Scientist: A glutamate sits on a helix of our target, a Bacillales glyoxalase, right beside a hydrophobic patch. The binder is a nanobody, and both chains are numbered sequentially, without an antibody scheme.

The target is: MNMIKGLLHAQITIPTGAEKEARAFYCDVLGLEEVSKPASLIDREGFWLKAGDRTLFVGVSDTEGRNAYLSYEVANIDDMRERLQSYGILLKECKAIPDYERFECFDPFGNILEFIMPISAFTYCS

The starting design is: EVQLVESGGGLVQAGGSLRLSCAASGRTSNIVSMGWFRQAPGKERTFVARIRALLGFTYYADSVKGRFTISRDNAKNTVYLQMNSLKPEDTAIYYCAAEEASYDGSRWSYWGQGTQVTVSS

Predicted starting complex, target first:
């Protein structure tokens, strides 16, 4: 067993004043569930999201450029593609990776999101 | 490439109003915001207002909050800046800009030629 047990959470950053817009994107457009802040961080600017069994912290920072490049596994990548395109988001189709379908886009603030779905062996059976 | 053309500048008395327009043409891929900046003589260019491309959220510099309103008409690819209660310190060249996202972050990559706004006391 490795000394590191796993990734506990990830963080992305948004500009000061952008929390409402970030919720509209990550919760309403992407469908992530907002969860309570840890009690010790109740006064920290930002909010927490549930992404499967892990959490994502959306933190306020006025740093340059994007601070995170995160991959999100999706259950149906065609549904995600269609939903994002319905908002006029430009999707970047990435180089193929064996056994995966994927694409990238930017959130409203310039952070990169990759959406990825494993292609099972049963997908190729005829 | 994005081309931006401003219009609507002019001379106005303090307390008056102007509406600036910015028509965008060309490729608008990866554009995350449209916005306005201004530059007074001898000063650095400063942020005025931004409207996000995706969900239309708006943001303003503190010096213009409550007086200026940014809006857009997606059918015309045009962004507007409604400037009310103008003050002499609002005198500047106003530039339309488009913010582009890339793997190195986001930048205000595209700029118009500017339109002069002069507010007389």
């Amino acid at each position: 067993m490795n000394m590191i047990k796993g990734l506990l959470h990830a963080q992305i950053t948004i500009p000061t004043g952008a929390e409402k817009e970030a919720r509209a994107f990550y919760c309403d457009v992407l469908g992530l569930e907002e969860v309570s802040k840890p009690a010790s961080l109740i006064d920290r600017e930002g909010f927490w999201l549930k992404a499967g069994d892990r959490t994502l912290f959306v933190g306020v920072s006025d740093t340059e450029g994007r601070n995170a490049y995160l991959s999100y596994e999706v259950a149906n990548i065609d549904d995600m593609r269609e939903r994002l395109q319905s908002y006029g988001i430009l999707l970047k189709e990435c180089k193929a990776i064996p056994d995966y379908e994927r694409f990238e886009c930017f959130d409203p603030f310039g952070n990169i999101l990759e959406f990825i779905m494993p292609i099972s062996a049963f997908t190729y059976c005829s | 490439e994005v081309q931006l053309v401003e219009s609507g500048g002019g001379l106005v008395q303090a307390g008056g109003s102007l509406r600036l327009s910015c028509a965008a043409s060309g490729r608008t891929s990866n554009i995350v915001s449209m916005g306005w900046f201004r530059q007074a003589p001898g000063k650095e260019r400063t942020f005025v207002a931004r409207i996000r491309a995706l969900l239309g959220f708006t943001y303003y510099a503190d010096s213009v909050k409550g007086r200026f309103t940014i809006s857009r008409d997606n059918a015309k690819n045009t962004v507007y800046l409604q400037m009310n209660s103008l003050k002499p310190e609002d005198t500047a060249i106003y530039y339309c800009a488009a913010e582009e996202a890339s793997y190195d972050g986001s930048r205000w990559s595209y700029w118009g030629q500017g339109t002069q706004v002069t507010v007389s006391s």

How do they meet?

Colleague: Every structure and binding outcome here is computed from a modelled interface, not measured. That glutamate, Glu21, forms a salt bridge with the binder's Arg52 and a hydrogen bond with its Tyr59, both in CDR2. From the same loop, Phe57 lies against that helix, while Leu54 and Leu55 cover the patch around target Ala24, Phe25, Tyr87 and Ile89. Asn30 in CDR1 and Ala101 in CDR3 meet target Phe106, and the binder's Tyr103 reaches target Lys92, Glu104 and Ile112. This design is our reference, and any variant that improves on it takes over that role.

Scientist: So if I mutate the binder's Ser29 to Ala, Arg52 to Tyr and Tyr103 to Leu, does binding go down?

Colleague: Yes, predicted binding drops sharply, and no reliable pose emerges. Tyrosine cannot replace the salt bridge to target Glu21, nor leucine the hydrogen bonds to target Lys92 and Glu104. Either loss could matter, but the mutations aren't separated.

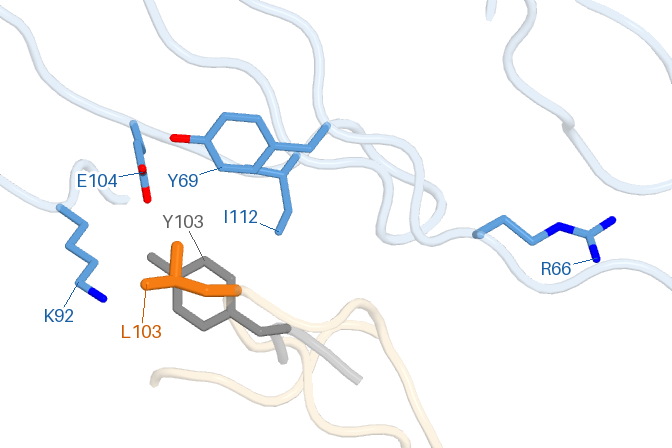
Binder Tyr103 to Leu is shown with the old side chain gray, the new one orange and target residues, including Lys92, Glu104 and Ile112, blue. These views use one predicted model apiece and draw its polar contacts as dashes; the discussion ignores those that don't recur across predictions.

Scientist: Does Ser29 to Asp leave affinity intact?

Colleague: No, predicted affinity drops. In CDR1, serine only grazes target Leu90, whereas aspartate rests against it. Elsewhere, the binder's Tyr103 loses its packing against target Glu104, which may outweigh that gain.

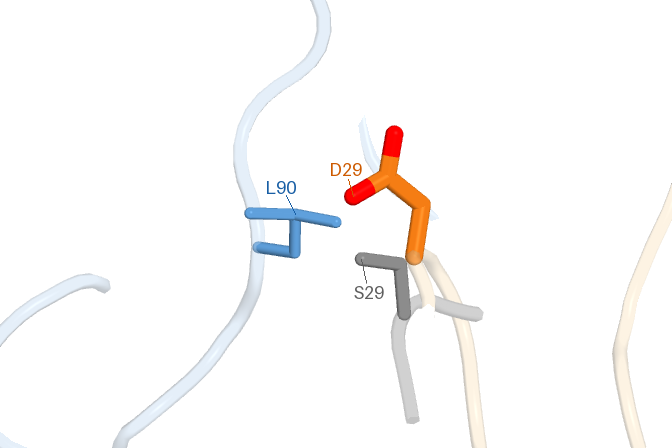
Binder Ser29 to Asp is shown beside target Leu90.

Scientist: Would the Phe57 to Asn variant outcompete the reference?

Colleague: No, it is predicted to lose badly, with no dependable pose. The phenyl ring covers target Lys20, Glu21 and Ala24, and a small polar amide probably cannot replace that broad contact with the helix.

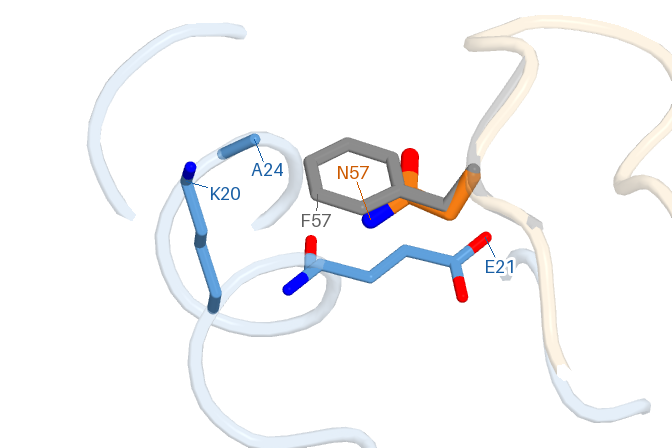
Binder Phe57 to Asn is overlaid on the earlier pose near target Lys20, Glu21 and Ala24.

Scientist: Pick the word for binding with Ser29 to Asp, Leu54 to Ile and Asp104 to Glu: stronger or weaker?

Colleague: Stronger, by prediction, so all three enter the reference. Ile54 keeps target Phe25, Ile89 and Pro108 and trades Tyr87 for Asp107. Asp29 meets target Leu90, and the binder's new Glu104 brushes target Asn67, where aspartate had no steady partner. Binder Leu55 also gains target Phe25, and Tyr103 gains target Tyr69. Since Asp29 alone fares worse, the benefit presumably comes from the other mutations or the combination.

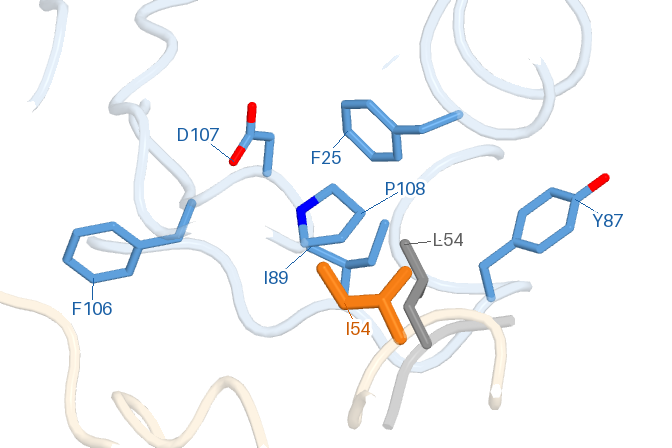
Binder Leu54 to Ile is shown among target Phe25, Tyr87, Ile89, Asp107 and Pro108.

Scientist: If we change Ile54 to Leu, Tyr59 to Thr and Gly105 to Asn, do we lose affinity?

Colleague: Yes, predicted affinity falls steeply, and the binder's placement becomes uncertain. Leucine already fits in the starting design, so suspicion falls on the others. Threonine is probably too short for Tyr59's hydrogen bond to target Glu21, and asparagine may disturb CDR3 where glycine skims target Gly65 to Asn67.

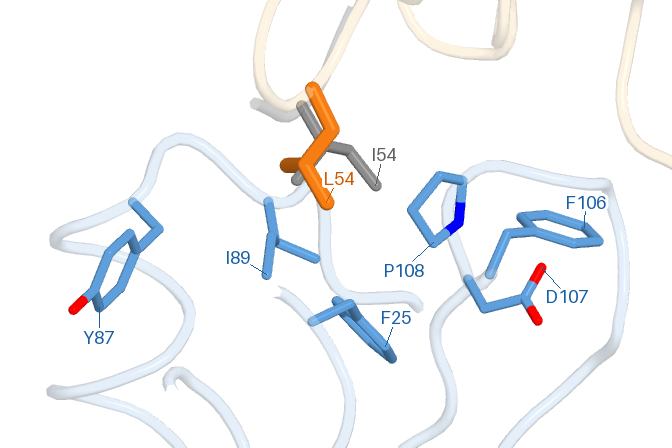
Binder Ile54 to Leu is shown with target Phe25, Tyr87, Ile89 and Pro108.

Scientist: Would a variant with Asp29 to Asn, Phe57 to Asn and Tyr103 to Ile bind better or worse than the reference?

Colleague: Far worse, the prediction says, with no settled pose. Asn57 is already damaging alone. Isoleucine also lacks the ring that lies against target Tyr69 and Ile112 and the hydroxyl suited to target Glu104, though its share is unknown.

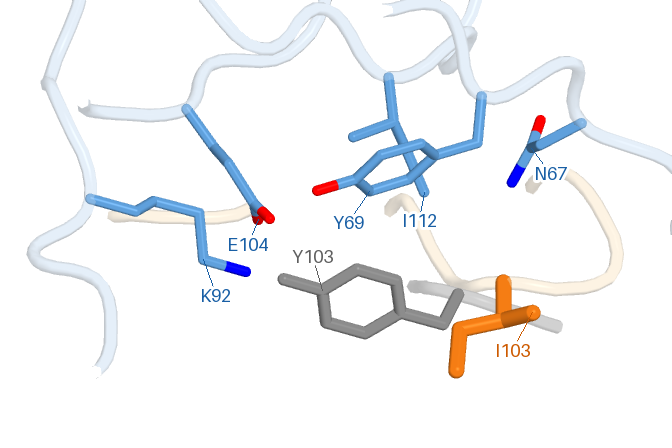
Binder Tyr103 to Ile is overlaid on the earlier pose near target Tyr69, Glu104 and Ile112.

Scientist: If I introduce Asp29 to Met, Val32 to Trp and Phe57 to Arg, does binding go down?

Colleague: Yes, modelled binding plunges, and no convincing complex forms. Val32 in CDR1 lightly touches target Phe106 to Pro108 and Gly110, where tryptophan may be too bulky. Replacing Phe57's ring with a charged chain could also explain it.

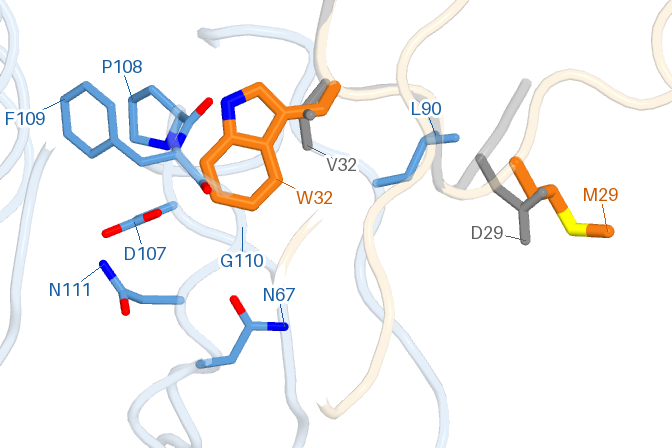
Binder Val32 to Trp and Asp29 to Met are overlaid on the earlier pose near target Leu90, Pro108 and Phe109.

Scientist: Do Asp29 to Leu, Tyr103 to Asn and Gly105 to Asn leave affinity intact?

Colleague: No, computed affinity drops a long way. Leu29 adds target Lys92 to its Leu90 contact, and Asn105 hydrogen bonds to the backbone of target Asp62. But Asn103 meets target Asn67 instead of Tyr69, Glu104 and Ile112, and binder Tyr59 stops packing against target Glu21. The new contacts apparently cannot repay those losses.

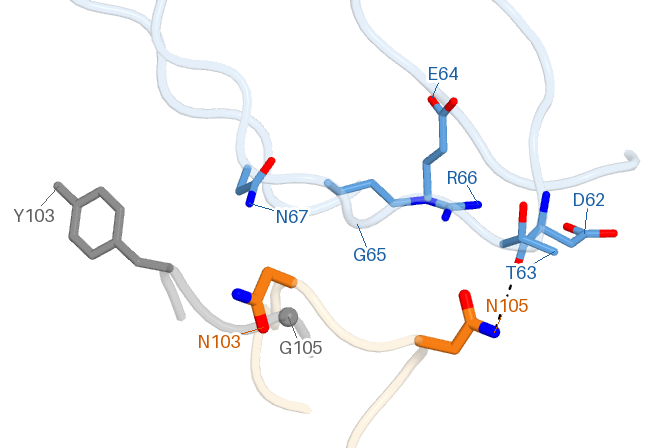
Binder Tyr103 to Asn and Gly105 to Asn are shown near target Asp62 through Asn67, with the old binder overlaid on the new pose.

Scientist: Would the Val32 to Ile variant outcompete the reference?

Colleague: Yes, it is predicted to, and it becomes the reference. Valine only skirts the target around Pro108, while isoleucine settles against target Phe109. One extra carbon plausibly closes a small hydrophobic gap while preserving the branched shape.

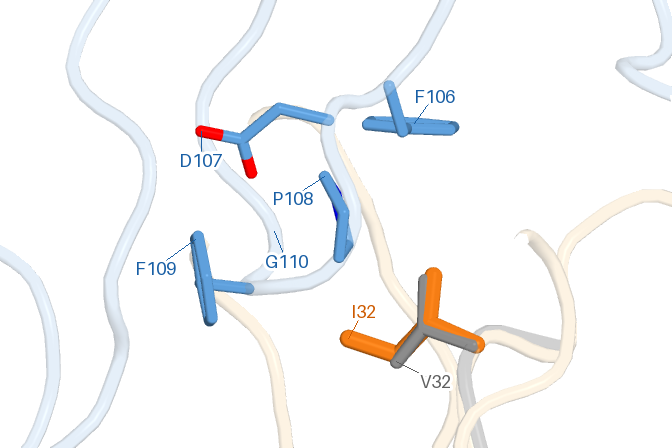
Binder Val32 to Ile is shown beside target Phe106 through Gly110.

Scientist: With Asn30 to Gln, Ile54 to Asp and the binder's Glu104 to Thr, is binding stronger or weaker?

Colleague: Much weaker in the prediction, without a trustworthy pose. Aspartate would put a charge against nonpolar target Ile89 and Pro108, which is probably costly. The longer glutamine may also upset Asn30's hydrogen bond to target Lys92 and its fit against Phe106. The replaced glutamate makes only glancing contact.

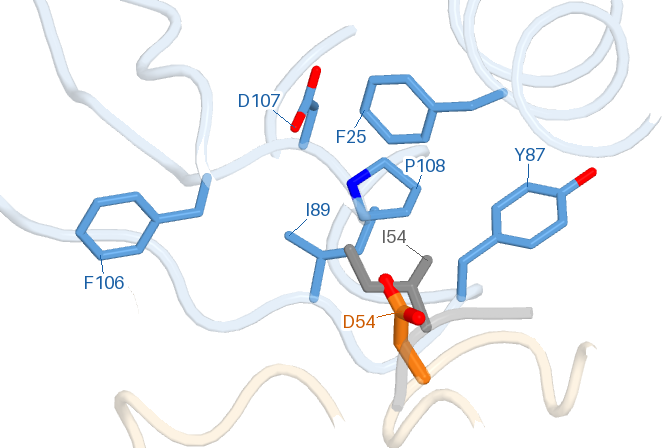
Binder Ile54 to Asp is overlaid on the earlier pose near target Phe25, Ile89 and Pro108.

Scientist: If we mutate Leu55 to Gln, do we lose affinity?

Colleague: Yes, expected affinity falls heavily, and no clear pose remains. Leucine nestles among target Ala24, Phe25 and Tyr87. Glutamine is similar in size, but burying its amide there likely sacrifices hydrogen bonds to water for little return.

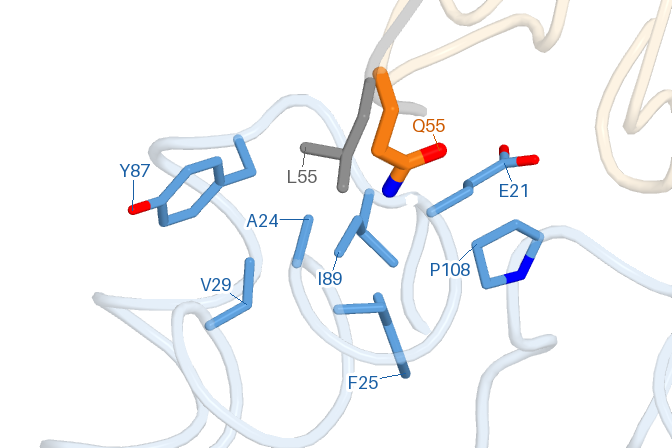
Binder Leu55 to Gln is overlaid on the earlier pose near target Ala24, Phe25 and Tyr87.

Scientist: Would Ile54 to Leu alone bind better or worse than the reference?

Colleague: Neither; predicted binding is about the same, so Ile54 stays. Leucine keeps target Ile89 and exchanges Pro108 for Phe25 and Tyr87, while binder Tyr103 swaps target Tyr69 for Lys92. This position seems to accept either hydrophobic isomer.

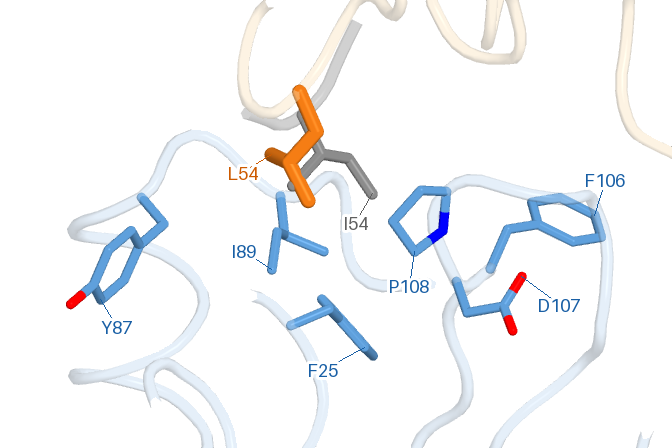
Binder Ile54 to Leu is shown among target Phe25, Tyr87, Ile89 and Pro108.

Scientist: So if I introduce Ala101 to Gly, does binding go down?

Colleague: No, predicted binding holds steady, and the reference keeps alanine. Removing the methyl loosens contact with target Phe106, but binder Ile32 picks up that ring and Leu55 reaches target Val29, perhaps compensating.

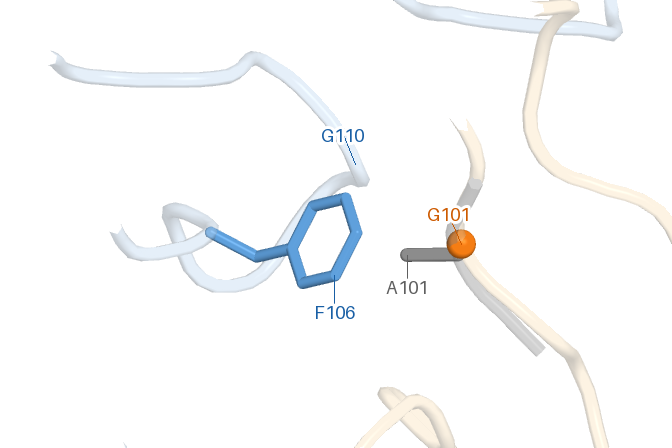
Binder Ala101 to Gly is shown with target Phe106 and Gly110.

Scientist: Does Asp29 to Phe leave affinity intact?

Colleague: Yes, computed affinity is about unchanged, so Asp29 stays. The ring extends beyond target Leu90 to Lys92 and Phe106, and binder Leu55 gains target Val29. The contacts don't explain why this brings no benefit.

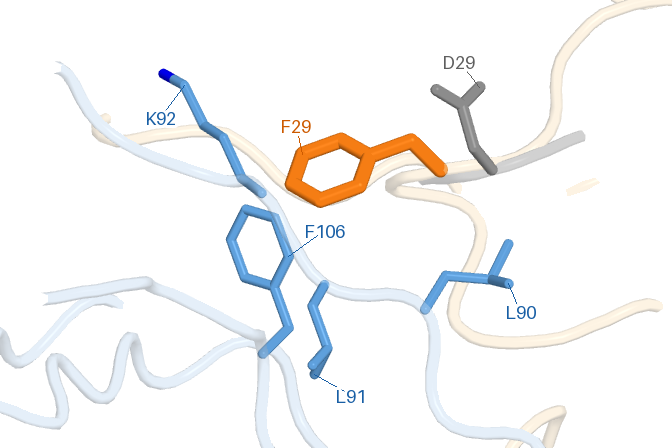
Binder Asp29 to Phe is shown near target Leu90, Lys92 and Phe106.

Scientist: Would a variant with Leu55 to Tyr, Phe57 to His and Ser106 to Leu outcompete the reference?

Colleague: No, it is expected to lose by a wide margin, and its pose is unresolved. Tyrosine may crowd the space by target Ala24, Phe25 and Tyr87, while histidine offers the helix a smaller, more polar ring. Ser106 in CDR3 bonds to target Arg66 backbone to backbone, so leucine could disturb that only indirectly.

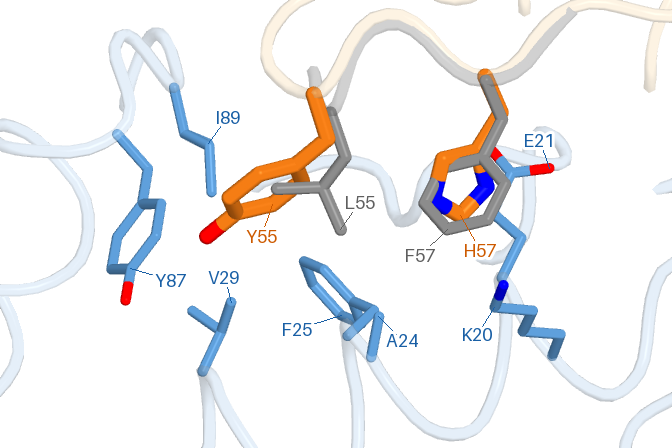
Binder Leu55 to Tyr and Phe57 to His are overlaid on the earlier pose near target Lys20, Glu21, Ala24, Phe25 and Tyr87.

Scientist: Pick the word for Phe57 to Asn in the present reference: stronger or weaker?

Colleague: Far weaker, by prediction, again with no reliable placement. The improvements elsewhere apparently cannot make up for removing the ring from target Lys20, Glu21 and Ala24.

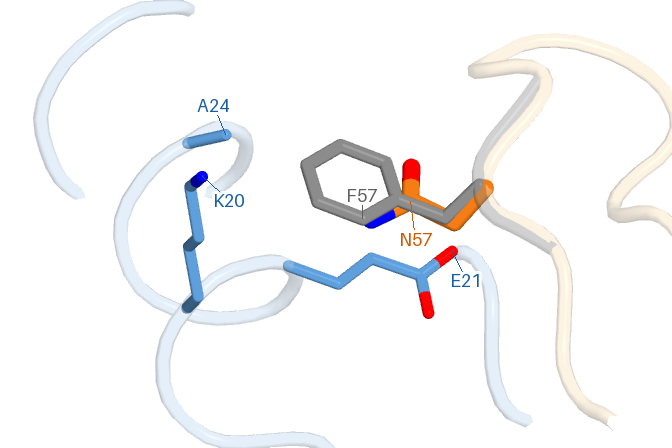
Binder Phe57 to Asn is superimposed on the earlier pose beside target Lys20, Glu21 and Ala24.

Scientist: If we change Ile54 to Met, Ala101 to Arg and Ser106 to Lys, do we lose affinity?

Colleague: Yes, modelled affinity falls greatly. Met54 adds target Phe25 and Asp107, and Arg101 reaches beyond target Phe106 to Ile112 and Gly110, hydrogen bonding to the latter's backbone. However, Lys106 loses the backbone bond to target Arg66, and binder Tyr103 loses target Tyr69 and Glu104, hydrogen bond included. Arginine may be displacing the tyrosine, though no variant isolates it.

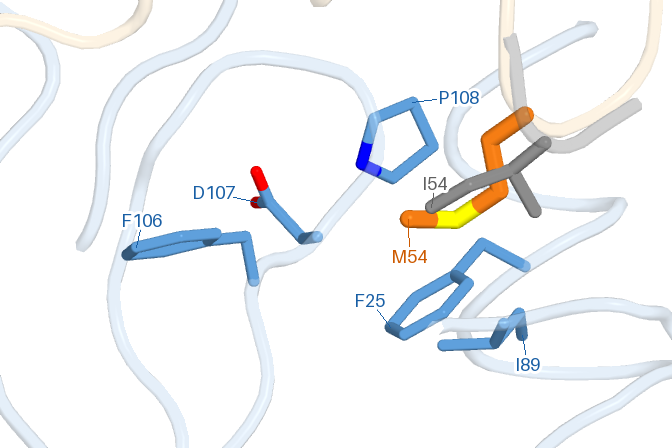
Binder Ile54 to Met is shown with target Phe25, Ile89, Asp107 and Pro108.

Scientist: Would the Leu55 to Pro variant bind better or worse than the reference?

Colleague: Much worse, as predicted, with no credible pose. Proline probably cannot fill leucine's place against target Ala24, Phe25 and Tyr87, and its constrained backbone may distort CDR2.

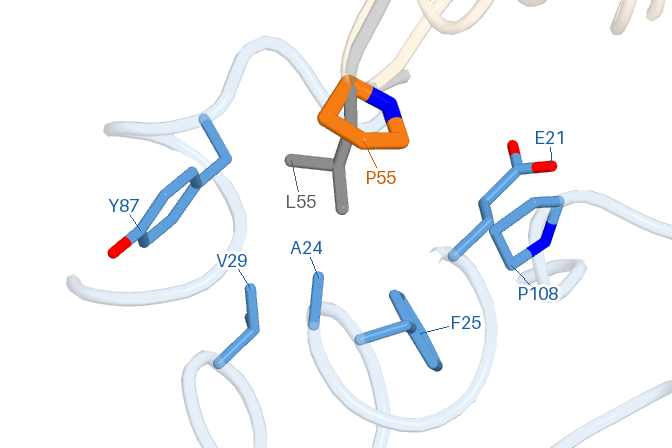
Binder Leu55 to Pro is overlaid on the earlier pose near target Ala24, Phe25 and Tyr87.

Scientist: Which design comes out best overall?

Colleague: The one carrying Ser29 to Asp, Val32 to Ile, Leu54 to Ile and Asp104 to Glu. It is predicted to bind far better than the start, with a confidently modelled interface.

Its sequence is: EVQLVESGGGLVQAGGSLRLSCAASGRTDNIISMGWFRQAPGKERTFVARIRAILGFTYYADSVKGRFTISRDNAKNTVYLQMNSLKPEDTAIYYCAAEEASYEGSRWSYWGQGTQVTVSS

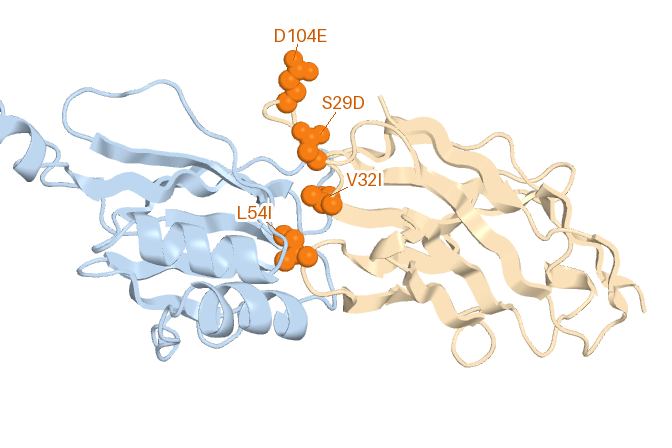
The whole final complex shows the target in pale blue, the binder in pale orange and the side chains that differ from the start as orange spheres.

Scientist: What does this target want from a binder?

Colleague: The predictions favor a hydrophobic CDR2 face: the Phe57 ring against the target helix, Leu55 among target Ala24, Phe25 and Tyr87, and isoleucine or leucine at 54. In CDR1 they prefer isoleucine to valine at 32, where it reaches target Phe109. Single mutations support each of these.

They also favor keeping Arg52 and Tyr59 as polar partners of target Glu21, Tyr103 on target Glu104 and Ile112, Asn30 by target Lys92, and Ser106's backbone against target Arg66. That evidence is less direct, because those positions change only in combinations. Binder positions 29 and 101 have some latitude, accepting phenylalanine and glycine respectively.

The predictions argue against a small polar residue at 57, glutamine or proline at 55, and probably a charge at 54. They also disfavor adding contacts around the edge at the expense of those Tyr103 already makes.